The target was a DUF296 domain-containing protein from Eubacteriales.

Target sequence: MNGRYAIVLKSQLGPKKGFITLQANGEELQGILECLGNAHSFNGKVINSDKIKLEGMLHTPLGEVPFYLTGIVEENMLTAAFIVKSQKYELLGLKVNDKEGN

Starting minibinder sequence: SLTSAEVIRTARRLLRKLARLFRREGRPVIFRIYRVLLRFLRKVQRVHRAGAEEELRAVQEEFMRERAKIAEEYSGDIQVEQILFVLEAELGPS

In silico complex, binder last:
């Protein structure tokens, strides 16, 4: 599951493109969410070999807002729920291929 | 989901943060967002006083539509997009 994923966050204002980098070491997970105009670090856990739960802080002009993400990584595909307060957003990702270079 | 009382407390907090941001940066769009949020707060206060909690979702949806107008007008403006995302996350219907 380790790598960089091109993502789309489905917000009420339309899809927001970005990237998520996942770095798993055993059951520990860390990385960076690059979306909404900034980079947001996170940490979390791998549950069974294919499920992830993570949390971090969004850095916004109105302060820091906690976020949570739960999802499944199947081969090159990430499918997740992105949760901020009581709002739930769909997040979809595809792993970036090194040969395609971006 | 949020009660009208929770929405009022949250909206007041966000208004203070927007006012501080406006004083720091002086962008007219921040003032416009502040005004839209203040109008939303006034409507939620009327819902709360009347005990008409069933009307809260409609007021929230109207606020989301006003927010969407600003988002379309300022498409690509990162600061505006970040502000509007926070408003949705904090105040929107679930």
């Amino acid at each position: 599951m380790n790598g960089r994923y091109a993502i789309v966050l489905k917000s009420q204002l339309g899809p927001k493109k970005g990237f998520i980098t996942l770095q798993a070491n055993g059951e520990e997970l860390q990385g960076i969410l690059e979306c909404l105009g900034n980079a947001h670090s996170f940490n979390g856990k791998v549950i069974n070999s294919d499920k992830i739960k993570l949390e971090g802080m969004l850095h916004t002009p109105l302060g820091e807002v906690p976020f949570y993400l739960t999802g499944i990584v199947e081969e090159n595909m990430l499918t997740a729920a992105f949760i901020v307060k009581s709002q739930k957003y769909e997040l979809l990702g595809l792993k970036v291929n090194d040969k395609e270079g971006n | 989901s949020l009660t009208s009382a929770e929405v009022i407390r949250t909206a007041r907090r966000l208004l203070r943060k927007l006012a501080r941001l406006f004083r720091r940066e002086g962008r007219p769009v921040i003032f416009r967002i502040y005004r839209v949020l203040l109008r939303f707060l006034r409507k939620v206060q009327r819902v709360h006083r009347a005990g008409a909690e069933e009307e809260l979702r409609a007021v929230q949806e109207e606020f989301m539509r006003e927010r969407a107008k600003i988002a379309e007008e300022y498409s690509g403006d990162i600061q505006v997009e970040q502000i509007l995302f926070v408003l949705e996350a904090e105040l929107g219907p679930s």

Nothing here was measured experimentally; all structures and binding effects were predicted by computation.

## Candidate 1

The starting binder, the first parent, received Ala11→Ser, Ala71→Lys and Gln79→Met. Ala71, in helix 3, had rested against target Leu13, and Gln79, in helix 4, against target Pro61; Ala11 had no lasting contact. Predicted affinity fell. The candidate could not be placed reliably on the target, so the cause remained unclear.

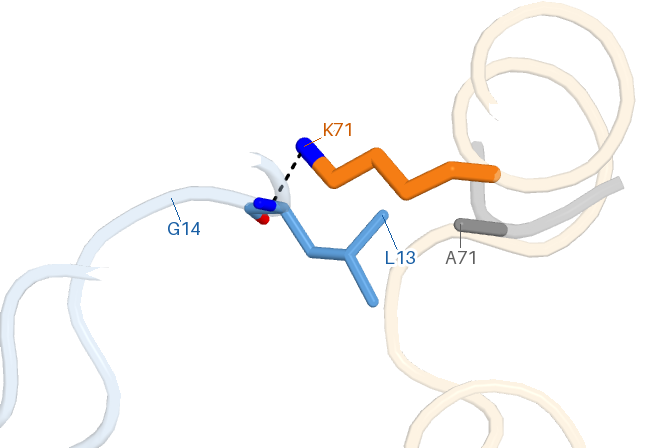
Binder Ala71→Lys near target Leu13 and Gly14, with the old side chain gray, the new one orange and target residues blue. In every panel, a dashed line is a polar contact in that particular model; the description keeps to bonds found in a majority of the models.

## Candidate 2

Leu18→Ile, Val86→Phe and Glu90→Asn came next. Leu18 had touched target Leu62, Val86 had met target Thr60, Leu62 and Val65, and Glu90 had formed a salt bridge with target Lys85. Predicted binding was reduced, and no dependable complex emerged. Crowding by phenylalanine or loss of the charge pair may have contributed.

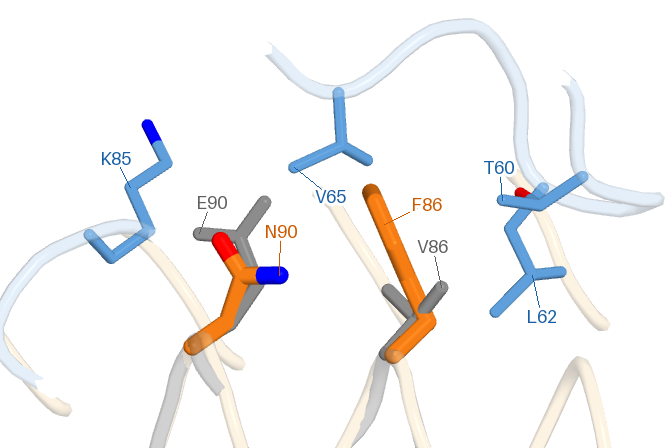
Binder Val86→Phe and Glu90→Asn, overlaid on the parent complex, with target Thr60, Leu62, Val65 and Lys85.

## Candidate 3

Leu18→Pro, Leu84→Ala and Leu87→Gly removed three helical leucines. Leu18 had leaned on target Leu62, while Leu84 and Leu87 only grazed target Leu13 and Leu62, respectively. Predicted affinity fell, and the binding geometry was uncertain. Proline and glycine tend to destabilize helices, so the fold itself may have suffered.

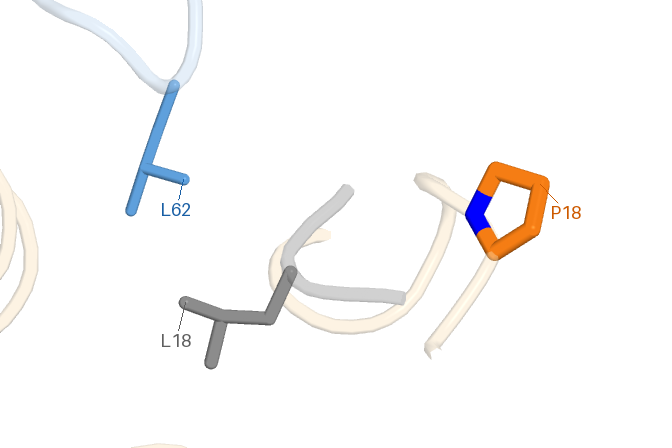
Binder Leu18→Pro, overlaid on the parent complex, beside target Leu62.

## Candidate 4

The edits were Glu88→Gly, Glu90→Trp and Pro93→Gln. Glu88 had hydrogen-bonded to target Gln12 and Tyr89, Glu90 had paired with target Lys85, and the Pro93 backbone had bonded to target Gln87. The result was reduced predicted binding. Without a trustworthy complex, losing the glutamates' polar contacts was only a plausible explanation.

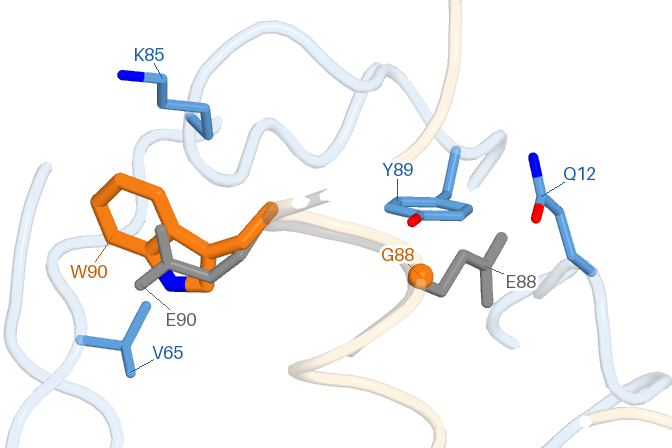
Binder Glu88→Gly and Glu90→Trp with target Gln12, Val65, Lys85 and Tyr89.

## Candidate 5

This candidate combined Ala68→Trp, Phe85→Val and Glu90→Tyr. Ala68 had brushed target Leu13, Phe85 had nestled among target Leu36, Val84 and Tyr89, and Glu90 had bridged to target Lys85. Predicted affinity fell, with no clear placement. Valine was perhaps too small for the hydrophobic patch, and tyrosine could not preserve the salt bridge.

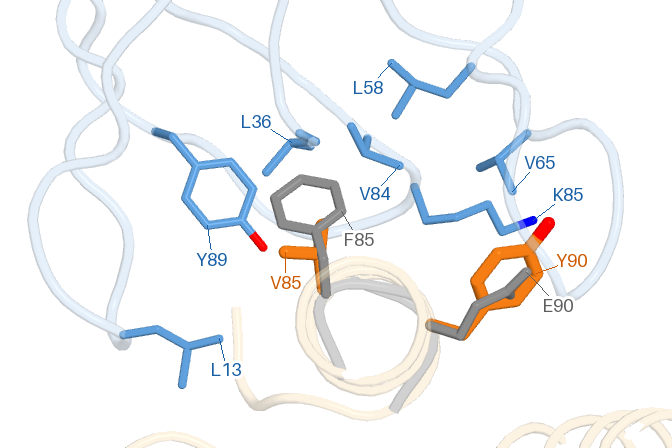
Binder Phe85→Val and Glu90→Tyr with target residues including Leu36, Val84, Lys85 and Tyr89.

## Candidate 6

Ala11→Ser, away from the interface, accompanied Arg67→Lys and Ala89→Ser. Arg67 had lain against target Leu13, and Ala89 against target Val84. Predicted binding was essentially unchanged, and the parent stayed. Ser89 kept its contact. Binder Lys67 and Ala71 eased away from target Leu13, but binder Met64 reached target Gln12, possibly compensating.

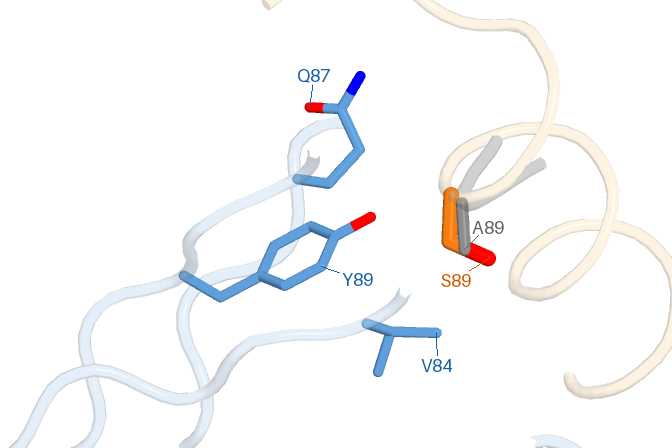
Binder Ala89→Ser with target Val84, Gln87 and Tyr89.

## Candidate 7

Ile78→Gln, Glu88→Gln and Pro93→Gln were tried together. Ile78 had covered target Gly37, Glu88 had hydrogen-bonded to target Gln12 and Tyr89, and the Pro93 backbone to target Gln87. Predicted binding was reduced. The modelled arrangement was too uncertain to show why.

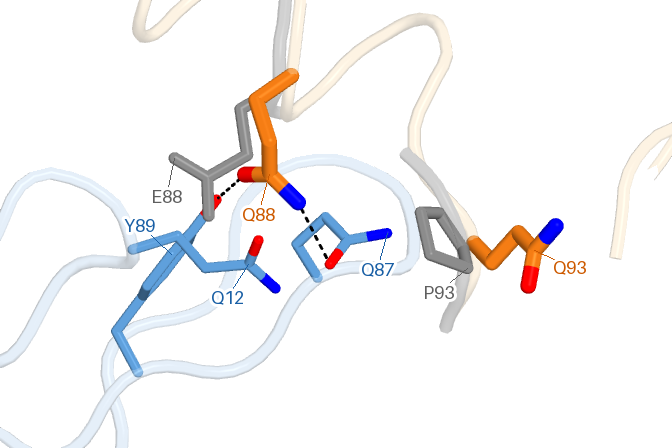
Binder Glu88→Gln and Pro93→Gln with target Gln12, Gln87 and Tyr89.

## Candidate 8

Among Thr10→Ile, Arg67→Leu and Gly76→Asp, only the arginine edit altered a steady contact, that with target Leu13. Predicted affinity rose sharply, and this candidate became the parent.

Leu67 merely skimmed target Leu13, while Ile10 and Asp76 stayed off the interface. Elsewhere, binder Met64 settled against target Gln12 and Leu13, binder Glu81 added packing against its salt-bridge partner, target Lys16, and binder Arg13 no longer lay near the similarly positive target Lys85. Binder Ala71 and Glu88 lost some packing. Better seating with less repulsion may explain the gain, but no single edit could be credited.

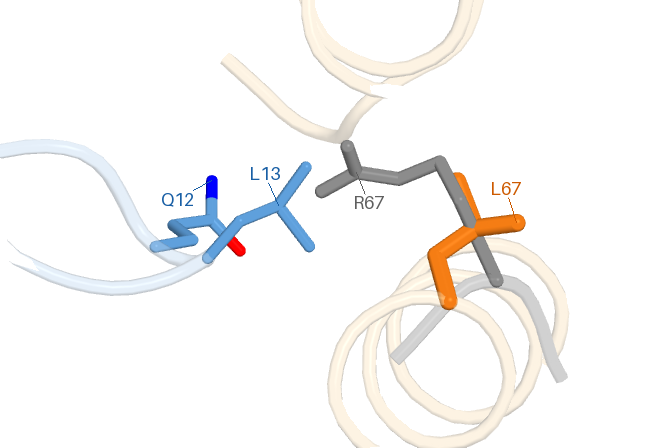
Binder Arg67→Leu with target Gln12 and Leu13.

## Candidate 9

The new parent received Val59→Ala, Ala71→Lys and Ala89→Ser. Val59 had no regular target partner, Ala71 had scarcely reached target Leu13, and Ala89 had touched target Val84. Predicted affinity fell steeply.

Lys71 hydrogen-bonded to the backbone of target Leu13 but approached the positive target Lys16. Ser89 added backbone bonding to target Ser86, while binder Glu88 lost its bond to target Tyr89. Since Ser89 had been tolerated earlier, repulsion, the lost bond or weaker internal packing at binder position 59 seemed likelier causes.

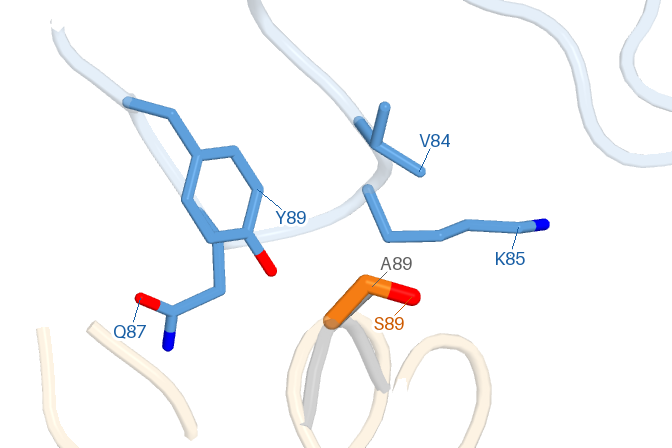
Binder Ala89→Ser with target Val84, Lys85, Gln87 and Tyr89.

## Candidate 10

Met64→Tyr, Ile83→Leu and Phe85→Val all altered packing residues. Met64 had contacted target Gln12 and Leu13; Ile83, target Pro61 and Leu62; and Phe85, target Leu9, Leu36, Leu58, Val84 and Tyr89. Predicted binding was greatly reduced, leaving no reliable complex. This second setback involving Val85 suggested that the aromatic ring mattered, although the edit was never isolated.

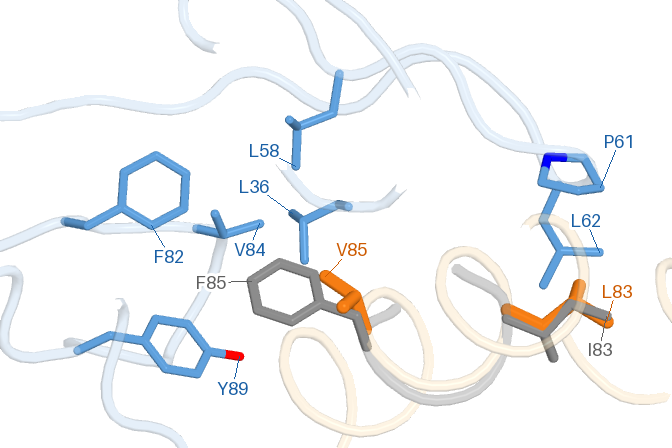
Binder Phe85→Val and Ile83→Leu with target residues including Leu36, Leu58, Pro61, Leu62 and Tyr89.

## Candidate 11

Ile78→Asn, Gln79→Phe and Pro93→Ser followed. Ile78 had touched target Gly37, Gln79 target Pro61, and Pro93 target Gln12 and Gln87. Predicted affinity fell. Asn78 and Phe79 retained those partners, but Ser93 gave up proline's packing and backbone hydrogen bond, perhaps because the tail became more flexible.

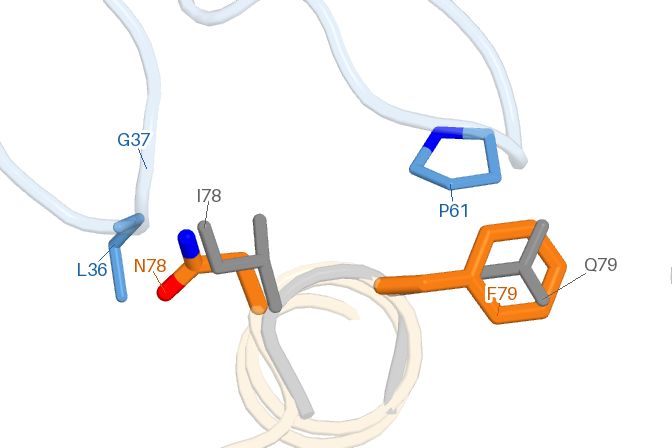
Binder Ile78→Asn and Gln79→Phe with target Leu36, Gly37 and Pro61.

## Candidate 12

Ala71→Lys returned, with Phe22→Tyr in helix 1 and Ser75→Pro in a loop. Of the old residues, only Ala71 had even grazed the target, at Leu13. Predicted binding improved, and all three edits were carried forward.

Lys71 packed against target Leu13 and bonded to its backbone, now without approaching target Lys16. Binder Leu67 also engaged target Leu13, and binder Ala89 gained backbone-to-backbone bonding with target Ser86. Tyr22 and Pro75 made no lasting target contact, though proline may have stiffened the loop. Binder Glu88 again lost its bond to target Tyr89, making that loss alone a poor explanation for candidate 9.

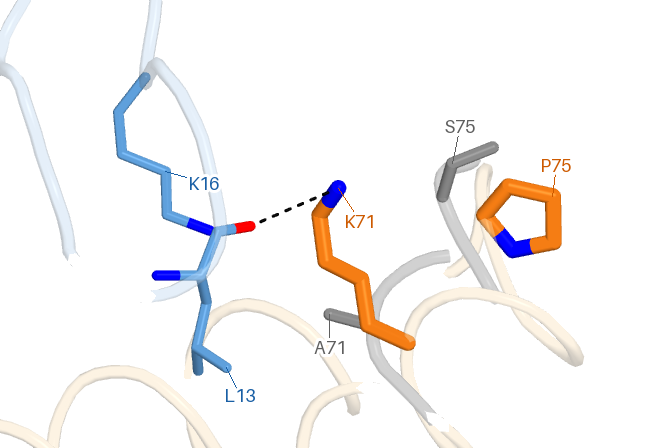
Binder Ala71→Lys and Ser75→Pro with target Leu13 and Lys16.

## Candidate 13

The edits were Asp76→Glu, Glu81→Asp and Ala89→Ser. Asp76 had been off the interface, Glu81 had met target Lys16 and Leu36, and Ala89 target Val84 and Ser86. Predicted binding held about level, so the parent was retained. Asp81 preserved the salt bridge and Ser89 kept alanine's contacts, probably explaining the tolerance. Binder Lys71 left target Leu13 and neared target Lys16 without evident cost.

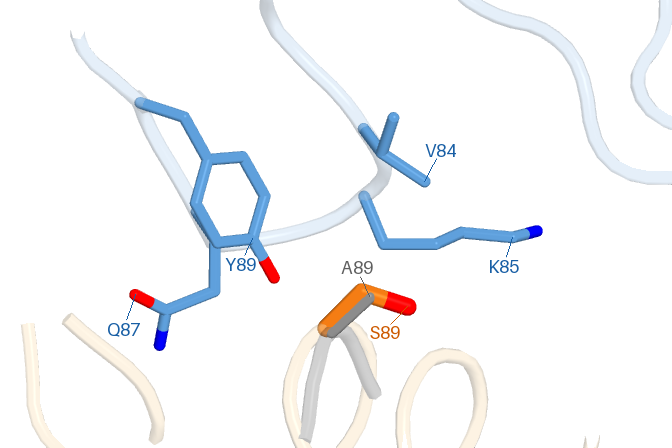
Binder Ala89→Ser beside target Val84, Lys85, Gln87 and Tyr89.

## Candidate 14

This candidate carried Leu21→Glu, Gln82→Asn and Pro93→Gln. Leu21 and Gln82 had pressed against target Pro61, Gln82 had also bonded to the backbone of target Leu36, and Pro93 had engaged target Gln12 and Gln87. A large fall in predicted affinity followed.

Glu21 and Asn82 kept their contacts, but Gln93 lost target Gln12, and binder Ala89 lost its bonding to target Ser86. Binder Arg13 and Lys71 neared target Lys85 and Lys16, respectively. Placing a charge against nonpolar proline and loosening the tail were plausible costs.

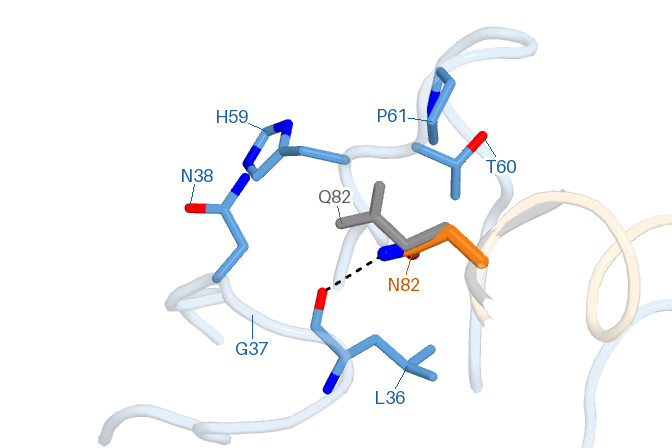
Binder Gln82→Asn with target residues including Leu36, Gly37 and Pro61.

## Candidate 15

Phe85→Tyr, Glu88→Pro and Ser94→Thr altered helix 4 and the tail. Phe85 had occupied the hydrophobic patch, Glu88 had hydrogen-bonded to target Ser11 and Gln12, and Ser94 had brushed target Ser86 and Gln87. Predicted binding was sharply reduced.

Tyr85 lost target Val84 while reaching target Leu9, Ser11 and Phe82. Pro88 lacked the bond to target Ser11, and Thr94 touched target Ser86, to which binder Ala89 no longer bonded. Proline may have distorted the helix, and tyrosine's hydroxyl may have suited the patch poorly.

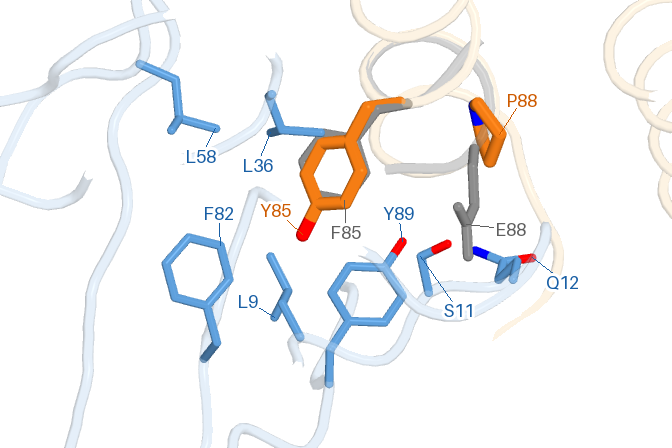
Binder Phe85→Tyr and Glu88→Pro with target residues including Ser11, Gln12, Leu36 and Tyr89.

## Candidate 16

Met64→Leu, Gln82→Tyr and Val86→Leu were combined. Met64 had contacted target Leu13; Gln82, target Leu36 and Pro61; and Val86, target Thr60 and Leu62. Predicted affinity fell greatly.

Leu64 switched to target Gln12, and Leu86 kept valine's partners. Tyr82 bonded to target His40 instead of the Leu36 backbone. Binder Leu21 and Ile83 lost target Pro61 and Leu62, respectively, suggesting that the bulkier side chains wedged the surfaces apart.

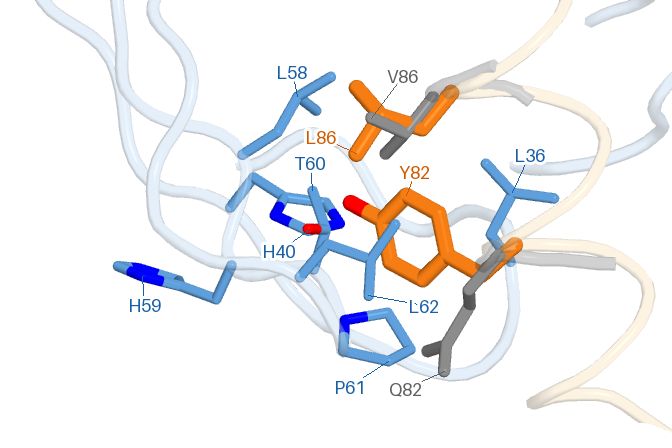
Binder Gln82→Tyr and Val86→Leu with target residues including Leu36, His40, Pro61 and Leu62.

## What the predictions favored

Candidate 12 was the best design, with predicted affinity far above the start. It carried Thr10→Ile, Phe22→Tyr, Arg67→Leu, Ala71→Lys, Ser75→Pro and Gly76→Asp.

Final sequence: SLTSAEVIRIARRLLRKLARLYRREGRPVIFRIYRVLLRFLRKVQRVHRAGAEEELRAVQEEFMRELAKIKEEYPDDIQVEQILFVLEAELGPS

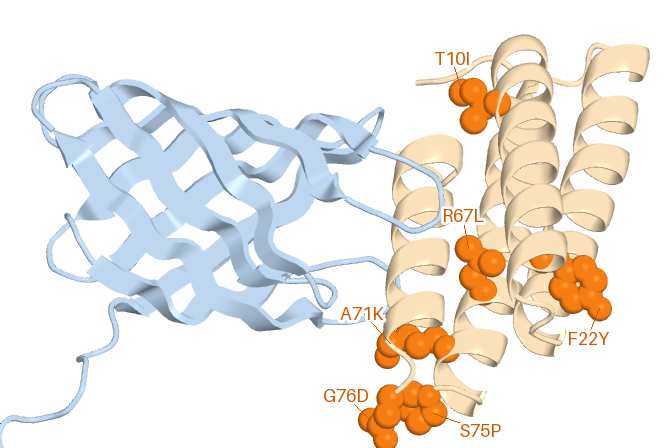
The final complex, with the target pale blue, the binder pale orange and side chains that differ from the start as orange spheres.

Helix 4 carried most of the interface, yet both predicted gains came from edits outside it. The predictions favored keeping binder Phe85 against target Leu36, Leu58, Val84 and Tyr89, and nonpolar binder Leu18, Leu21, Ile83 and Val86 around target Pro61 and Leu62. Binder Met64, Leu67 and Lys71 supplied packing around target Leu13.

Favored polar features were binder Gln82 bonding to the backbone of target Leu36, binder Glu88 bonding to target Ser11 and Gln12, and acids at binder positions 81 and 90 facing target Lys16 and Lys85. A small residue at binder position 89 and proline at 93 accompanied backbone bonding to target Ser86 and Gln87.

Because edits always came in groups, the warnings remained inferences. The predictions disfavored proline or glycine within the binder's helices, valine or tyrosine at 85, extra bulk at 82 and 86, a charge at 21, and positive side chains close to target Lys85.